# Side-chain changes in a minibinder against a Lysobacter winged helix regulator

The target, from a Lysobacter winged helix family transcriptional regulator: MGDLTLRTMTCPDPPLLVFDDIAIDLNGRRLLRAGEEQPLDPRAFAVLCLLARSPGQVFSPEEILDEVWGHRRVPPGAVGQIVGVLRAALGDDVHQPRYLHAVRGYGYRFDRPDG

The starting 64-residue minibinder: SFEEAFSDVYGIILYKIKRGGLKATEKELIELFYEQLKKYGYEASDLSEENYKTIRELYREYLQ

Structure prediction before any mutation:
């Protein structure tokens, strides 16, 4: 028998960022586009979460390494490669980006349409 | 820059591989890089020996 007090509390659903045809399921660690789960390695998903949870904030490649890897001893181009993966998974276009922007000389920024 | 375009293309192709829709020989993988880089305004001659090494390592790790 369910507790009525527990059932009437406004407990938040698991964190889910939804915009356009994108759903970022933070608890399930999945990206869905048009209802289809997109394959992302744990590090690629962590970069997505870092950027998408702080929309409009520019993160340098070094900041991304510090936050996601915890160190900077990674192969050259690792952050750029992950950004390419994320653009493809989001259906984004590097020439006319909707979500994932390269801020030349500074780093990367994520924009959300309703934010 | 070319190296930024190469990294972006690498990510696009890796995404396609992991989604399970890409099966390719090493030669076909190299040709796919050529096709994608053309969209960024680059040519096959822009690829360095180090770029080819990276492509072959991608093939060996995920497609071989």
């Amino acid at each position: 028998m369910g507790d009525l007090t527990l059932r009437t509390m406004t407990c938040p659903d698991p964190p889910l960022l939804v915009f356009d045809d994108i759903a970022i399921d933070l608890n399930g660690r999945r990206l869905l586009r048009a209802g289809e789960e997109q394959p992302l390695d744990p590090r690629a998903f962590a970069v997505l979460c870092l950027l998408a949870r702080s929309p409009g904030q520019v993160f340098s490649p070094e900041e991304i390494l510090d936050e996601v890897w915890g160190h900077r001893r990674v192969p050259p181009g690792a952050v750029g490669q992950i950004v390419g993966v994320l653009r493809a998974a989001l259906g984004d276009d590097v020439h006319q980006p909707r979500y994932l922007h390269a801020v030349r000389g500074y780093g990367y920024r994520f924009d959300r349409p309703d934010g | 820059s070319f190296e930024e375009a190469f990294s972006d293309v690498y990510g696009i192709i890796l995404y396609k591989i992991k989604r399970g829709g890409l099966k390719a020989t090493e030669k076909e993988l190299i040709e796919l890089f050529y096709e994608q880089l053309k969209k960024y305004g680059y040519e096959a001659s822009d690829l360095s020996e180090e770029n080819y090494k990276t492509i072959r390592e991608l093939y060996r790790e995920y497609l071989q």

The binder laid its first helix across a helical stretch of the target rich in small residues. Binder S7, Y10 and L14 rested on target G80, Q81 and V85, respectively, while binder Y15 covered A88 and A89 and hydrogen-bonded to Q38. Around them, binder D8, K18 and R19 formed salt bridges with target R87, D41 and E36, and the two basic side chains also leaned on target P39.

All structures and binding effects described here were computed, not measured.

## Variant 1

The variant with K to E at position 18 was predicted to lower affinity sharply. Binder K18 had lain against target P39 and paired with D41. Glutamate would put like charges together there, probably a poor fit for the starting pose, although no reliable model of the new complex emerged.

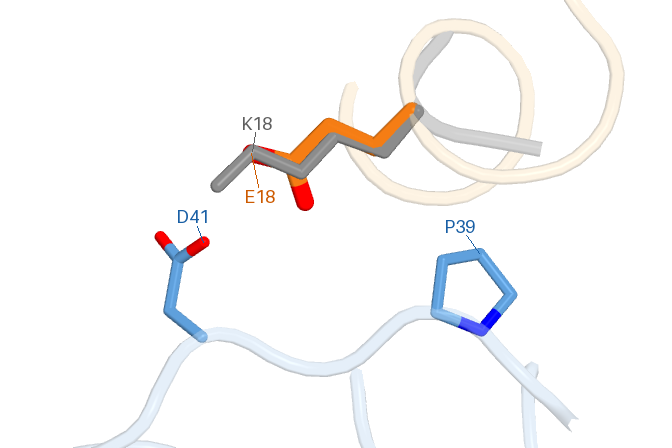
K to E at position 18, overlaid on the earlier pose, with the old side chain gray, the new one orange and target P39 and D41 blue. Throughout, dashed lines are the polar contacts of just the one model drawn; a bond that most other predictions lack is treated as absent in the text.

## Variant 2

With Y to E at position 15 included, the binder was expected to fall far short of the baseline, still the starting design. The variant could not be placed with confidence. Tyrosine had covered target Q38, A88 and A89, and a short, charged side chain presumably made a poor cover for the alanine methyl groups.

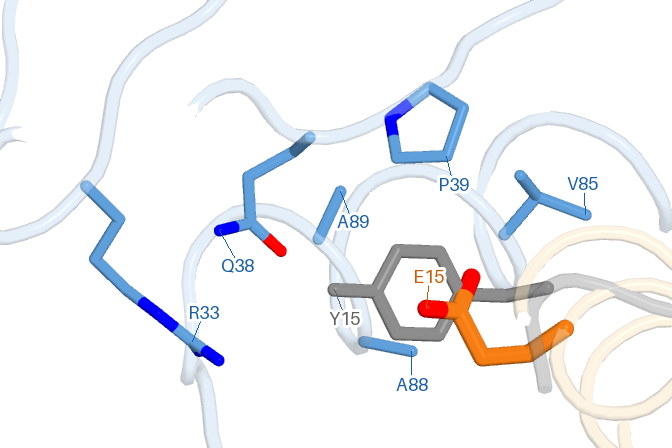
Y to E at position 15, with target Q38, P39, V85, A88 and A89.

## Variant 3

For G to H at position 11, R to T at position 19 and Y to F at position 40, predicted binding was far weaker than the baseline's, and the pose was uncertain. Binder G11 had sat just off target Q81, G84 and V85, where a ring might not fit. Threonine also could not keep the salt bridge to target E36, while binder Y40 had only grazed V94 and H95. No single mutation could be blamed.

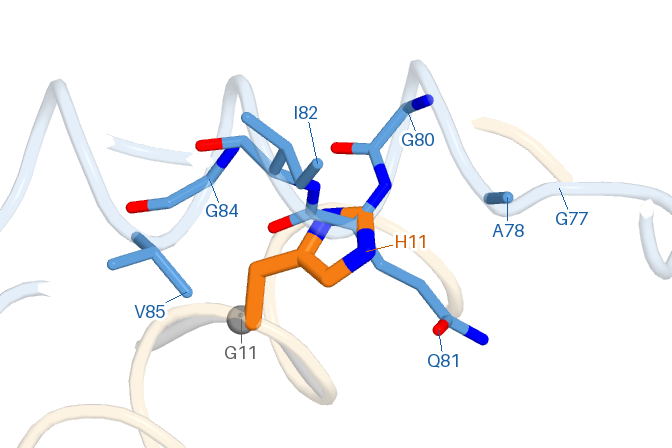
G to H at position 11, overlaid on the earlier pose near target G80, Q81, G84 and V85.

## Variant 4

D to P at position 8 was modelled as strongly affinity-lowering, with no dependable pose. The mutation removed the carboxylate that had paired with target R87. Proline also lacks the amide hydrogen needed within a helix, so it may have distorted the binder's main contact surface.

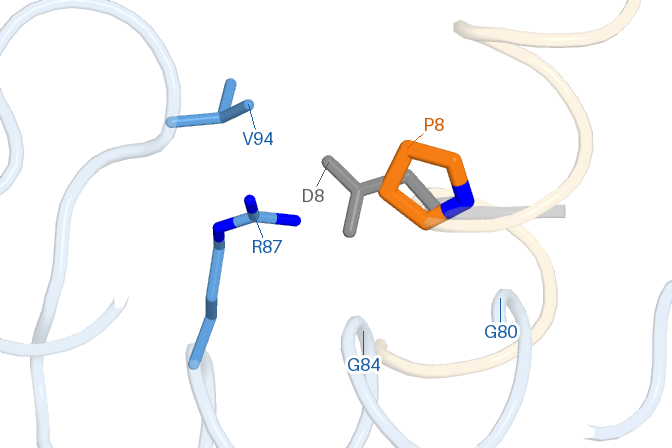
D to P at position 8, overlaid on the earlier pose beside target G80, G84, R87 and V94.

## Variant 5

Carrying D to E at position 8, K to E at position 18 and R to N at position 19, the binder was predicted to outbind the baseline by a wide margin. All three mutations were carried forward.

The pose shifted. Binder E8 kept the salt bridge to target R87, and also lay against G80 and V83 and hydrogen-bonded to Y108. Binder E18 had no steady partner, and N19 stayed on target P39 without the bridge to E36. Binder S7 gained target G77, binder I12 met G84, and binder L14 left V85. The hydrogen bond from binder Y15 moved from target Q38 to the P39 backbone.

Glutamate's longer reach at position 8 was a plausible source of the gain, though it was not tested alone. The shift may explain why E18, damaging by itself, was tolerated here.

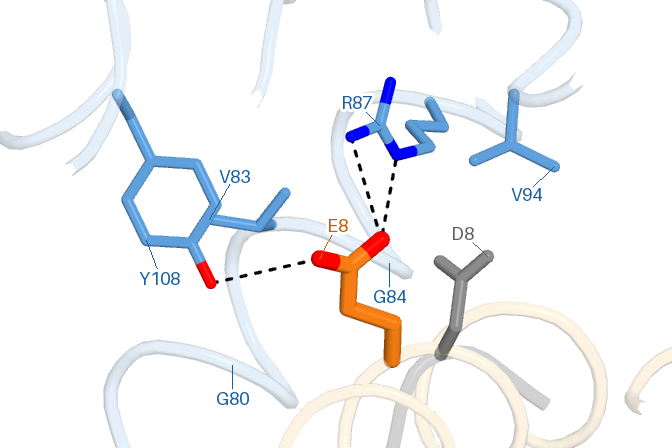
D to E at position 8, with target G80, V83, R87 and Y108.

## Variant 6

For K to W at position 39, binding was expected to be much weaker than the new baseline's. Binder K39, on the second helix, had only brushed target V94 and H95. An indole may have crowded that loop, but without a trustworthy pose the contacts did not explain so large a loss.

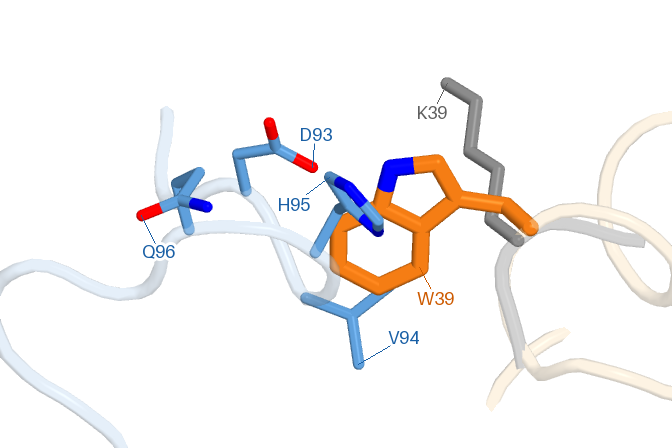
K to W at position 39, overlaid on the earlier pose by target D93, V94, H95 and Q96.

## Variant 7

The combination of S to A at position 7, E to D at position 8 and K to L at position 39 was predicted to reduce affinity greatly. No convincing complex was found. The shorter aspartate probably could not reach target V83 and Y108 as E8 had, but the changes beside target G77 and V94 may also have contributed.

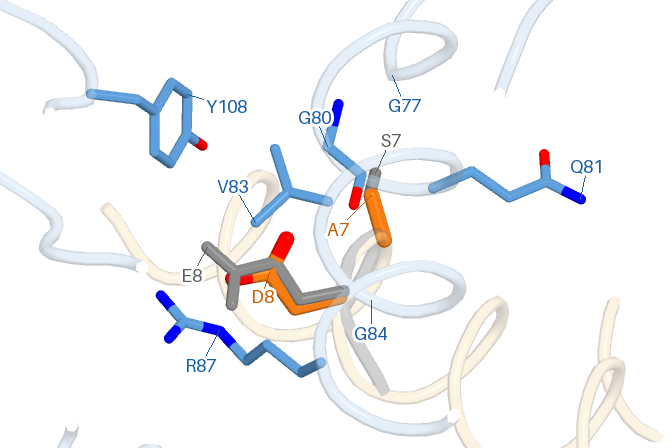
E to D at position 8 and S to A at position 7, overlaid on the earlier pose with target G77, G80, R87 and Y108.

## Variant 8

With S to G at position 7, N to H at position 19 and G to K at position 20, the binder was computed to outbind the baseline, and it became the new one. Binder G7 made only faint contact where serine had rested on target G77 and G80, and H19 stayed on target P39. In the binder's loop, K20 added a hydrogen bond to target Q38, despite approaching the like charge of R33. That bond may have outweighed the costs.

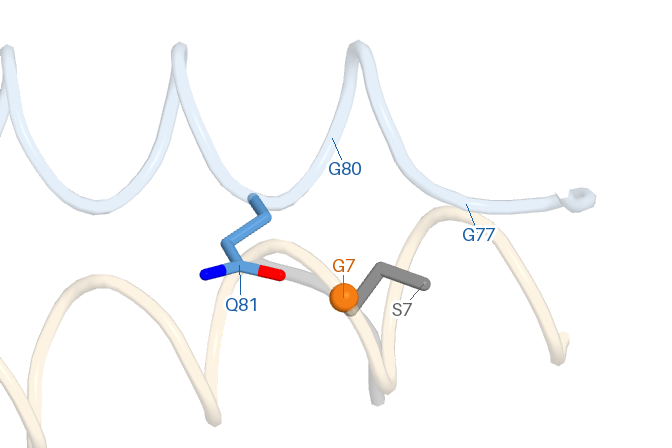
S to G at position 7, with target G77, G80 and Q81.

## Variant 9

For E to I at position 4, E to L at position 8 and G to Q at position 11, expected binding was far below the baseline's, with no settled pose. Binder E4 had hydrogen-bonded to the target G80 backbone, and E8 had engaged target R87 and Y108. Aliphatic side chains could offer none of those polar interactions, and glutamine may have been too large for position 11.

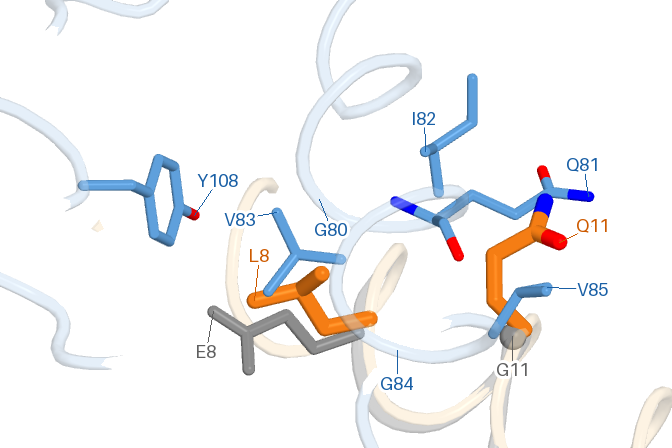
E to L at position 8 and G to Q at position 11, overlaid on the earlier pose near target G80, V83, G84 and Y108.

## Variant 10

Y to M at position 15 was predicted to be strongly affinity-lowering. Methionine still covered target A88 and A89 but lost V85 and P39, including the hydrogen bond to the P39 backbone. Binder K20 also let go of target Q38. A new backbone hydrogen bond between binder K39 and target H95 apparently did not compensate.

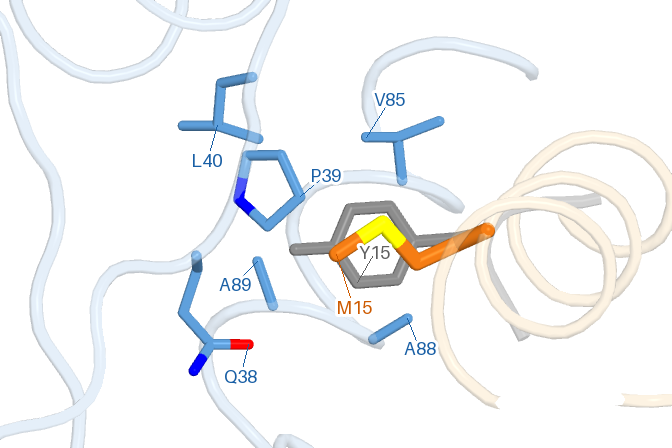
Y to M at position 15, with target Q38, P39, V85, A88 and A89.

## Variant 11

With E to W at position 8 in place, the binder was expected to underperform the baseline. Tryptophan kept target G80, V83 and the hydrogen bond to Y108, and added packing against A102 and Y108. Binder E4 gained a hydrogen bond to target Y108 as well. The salt bridge to target R87 was gone, however, suggesting that charge pairing was worth more here than extra surface.

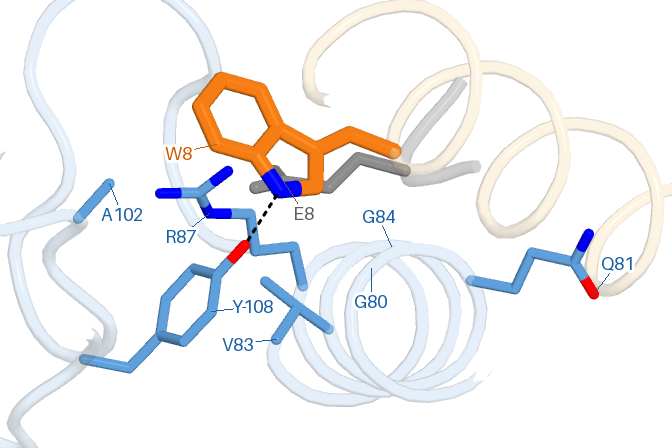
E to W at position 8, with target G80, V83, R87, A102 and Y108.

## Variant 12

For Y to I at position 10, predicted binding was about on par with the baseline's, and the mutation was not kept. Isoleucine rested on target Q81 as tyrosine had, so this contact seemed to need neither the ring nor its hydroxyl.

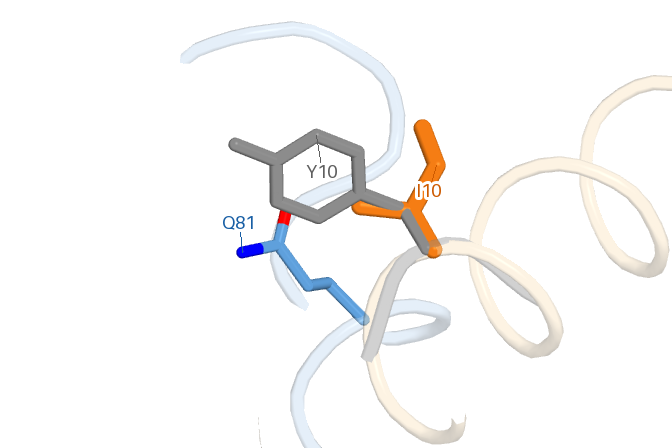
Y to I at position 10, beside target Q81.

## Variant 13

Y to H at position 40 was modelled as affinity-lowering. Both rings lay against target V94, so the contacts did not account for the difference. The smaller, more polar histidine may simply have been a poorer partner for valine.

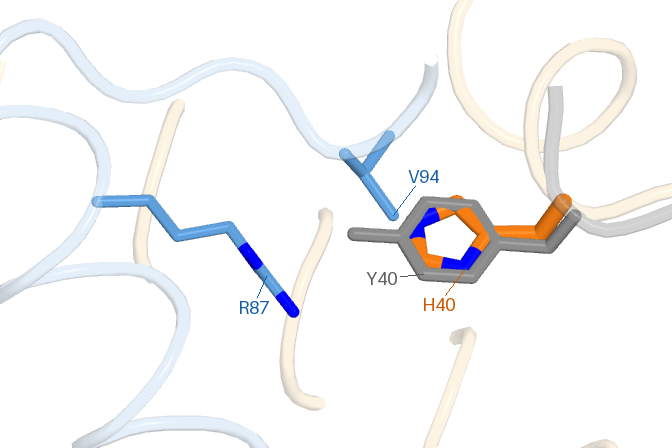
Y to H at position 40, with target R87 and V94.

## Variant 14

Given E to V at position 4, E to T at position 8 and Y to S at position 10, the binder was predicted to trail the baseline badly. All three new side chains merely skimmed the target. The hydrogen bonds to target G80 and Y108, the salt bridge to R87 and the packing on Q81 were lost, probably because the replacements were too short and lacked the charge.

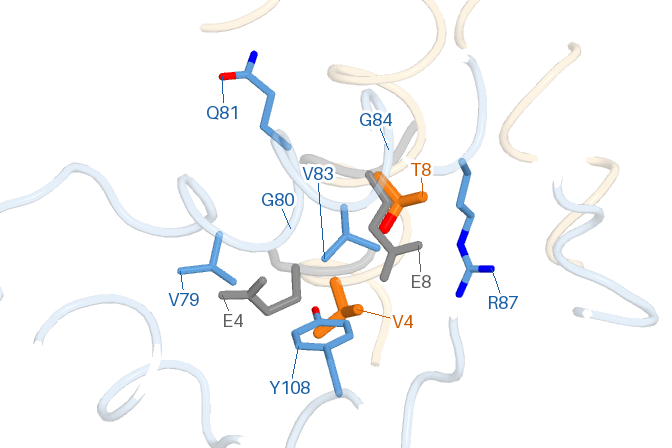
E to T at position 8 and E to V at position 4, with target G80, V83, R87 and Y108.

## Variant 15

For I to K at position 12, L to Y at position 14 and H to Y at position 19, computed binding was much weaker than the baseline's. The contacts changed too little to explain it: binder K12 stayed on target G84, Y19 stayed on target P39, and position 14 remained marginal. One possibility was that lysine brought an unwelcome positive charge near target R87.

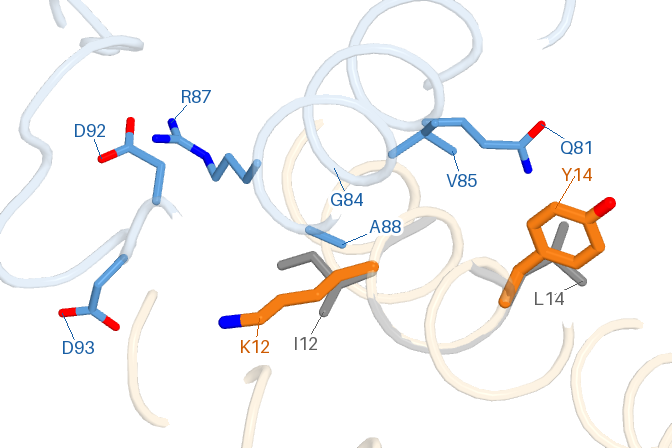
I to K at position 12 and L to Y at position 14, with target Q81, G84, V85 and R87.

## Variant 16

G to S at position 7 was predicted to enhance affinity, and this variant became the baseline. Serine restored the packing on target G77 and G80, whose lack of side chains presumably left room for a small residue to sit close. The reversion also implied that the gain in variant 8 had come from position 19, position 20 or both.

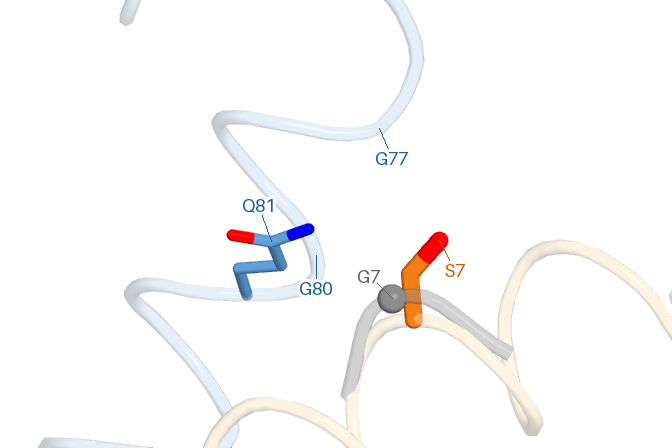
G to S at position 7, with target G77, G80 and Q81.

## Variant 17

With Y to M at position 15 placed in this new background, the binder was expected to underperform the baseline severely. Methionine held target V85, A88 and A89, binder K20 kept its bond to target Q38, and binder K39 again gained a backbone hydrogen bond with target H95. That left the lost packing and hydrogen bond at target P39 as the likeliest cause in both methionine variants.

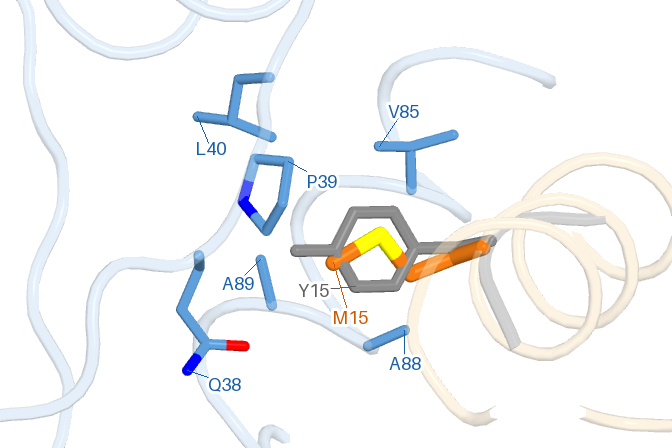
Y to M at position 15, among target P39, L40, V85, A88 and A89.

## Variant 18

For Y to H at position 10, Y to W at position 15 and Y to L at position 40, predicted binding was far weaker than the baseline's. Binder W15 kept tyrosine's contacts and added target Q38, while binder L40, I12 and K39 gained contacts with the target's V94 and H95 loop. Against that, binder H10 hardly reached target Q81, and binder K20 lost its hydrogen bond to Q38. These mixed changes did not clearly explain the size of the drop.

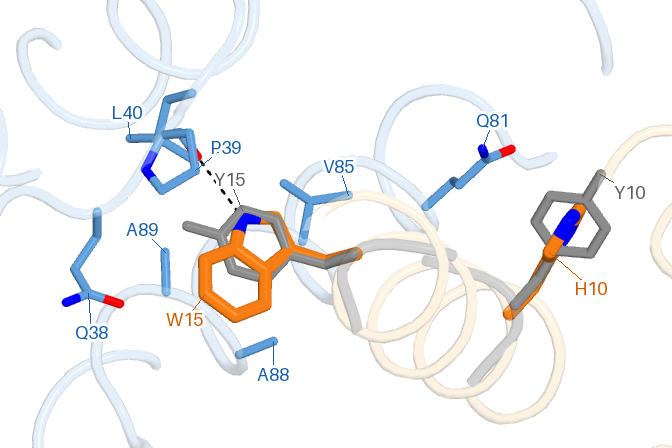
Y to W at position 15 and Y to H at position 10, with target Q38, P39, Q81, V85 and A88.

## Variant 19

Together, E to K at position 4, G to V at position 11 and Y to W at position 15 were modelled as sharply affinity-lowering, and no reliable pose emerged. Binder E4 had only grazed target Y108 in this baseline. Valine may have wedged the helices apart near target G84, although the charge reversal and the larger ring could not be excluded.

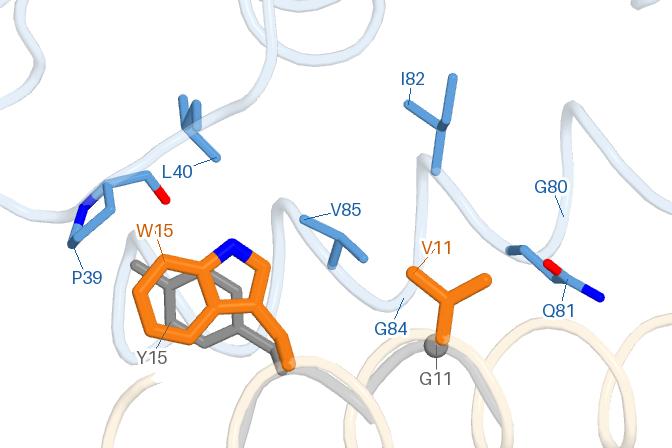
Y to W at position 15 and G to V at position 11, overlaid on the earlier pose with target P39, Q81, G84 and V85.

## The final design and what the target wants

The best design was variant 16: SFEEAFSEVYGIILYKIEHKGLKATEKELIELFYEQLKKYGYEASDLSEENYKTIRELYREYLQ

It was predicted to bind far better than the start, with a confidently modelled interface. Its net mutations were D to E at position 8, K to E at position 18, R to H at position 19 and G to K at position 20.

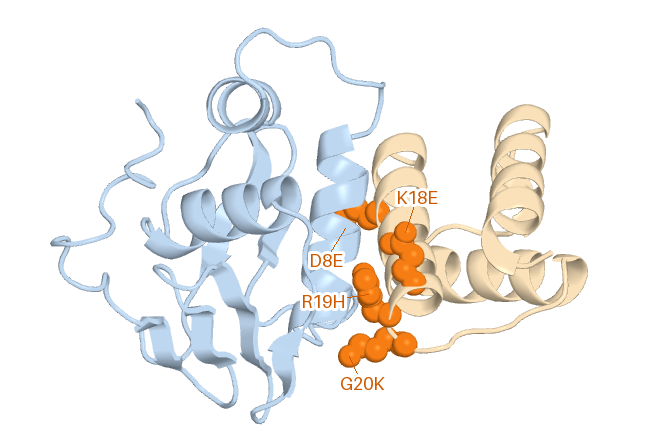
The final complex, with the target pale blue, the binder pale orange and the side chains that differ from the start as orange spheres.

The predictions favored a binder helix held at two main points. At position 8 they preferred glutamate, long enough to lie on target G80 and V83 while pairing with R87. At position 15 they preferred tyrosine, which covered target V85, A88 and A89 and hydrogen-bonded to the P39 backbone.

In support, they favored serine over glycine at binder position 7, tyrosine or isoleucine at position 10 against target Q81, and tyrosine over histidine at position 40 against target V94. Binder I12 supplied nonpolar contact with target G84, and binder H19 and K20, assessed only as a pair, engaged target P39 and Q38.

The predictions argued against losing the acid at binder position 8, losing the tyrosine at position 15, or putting tryptophan at position 39. Glycine looked safest at position 11, since every larger residue there came with an uncertain pose and much weaker predicted binding, though always alongside other mutations.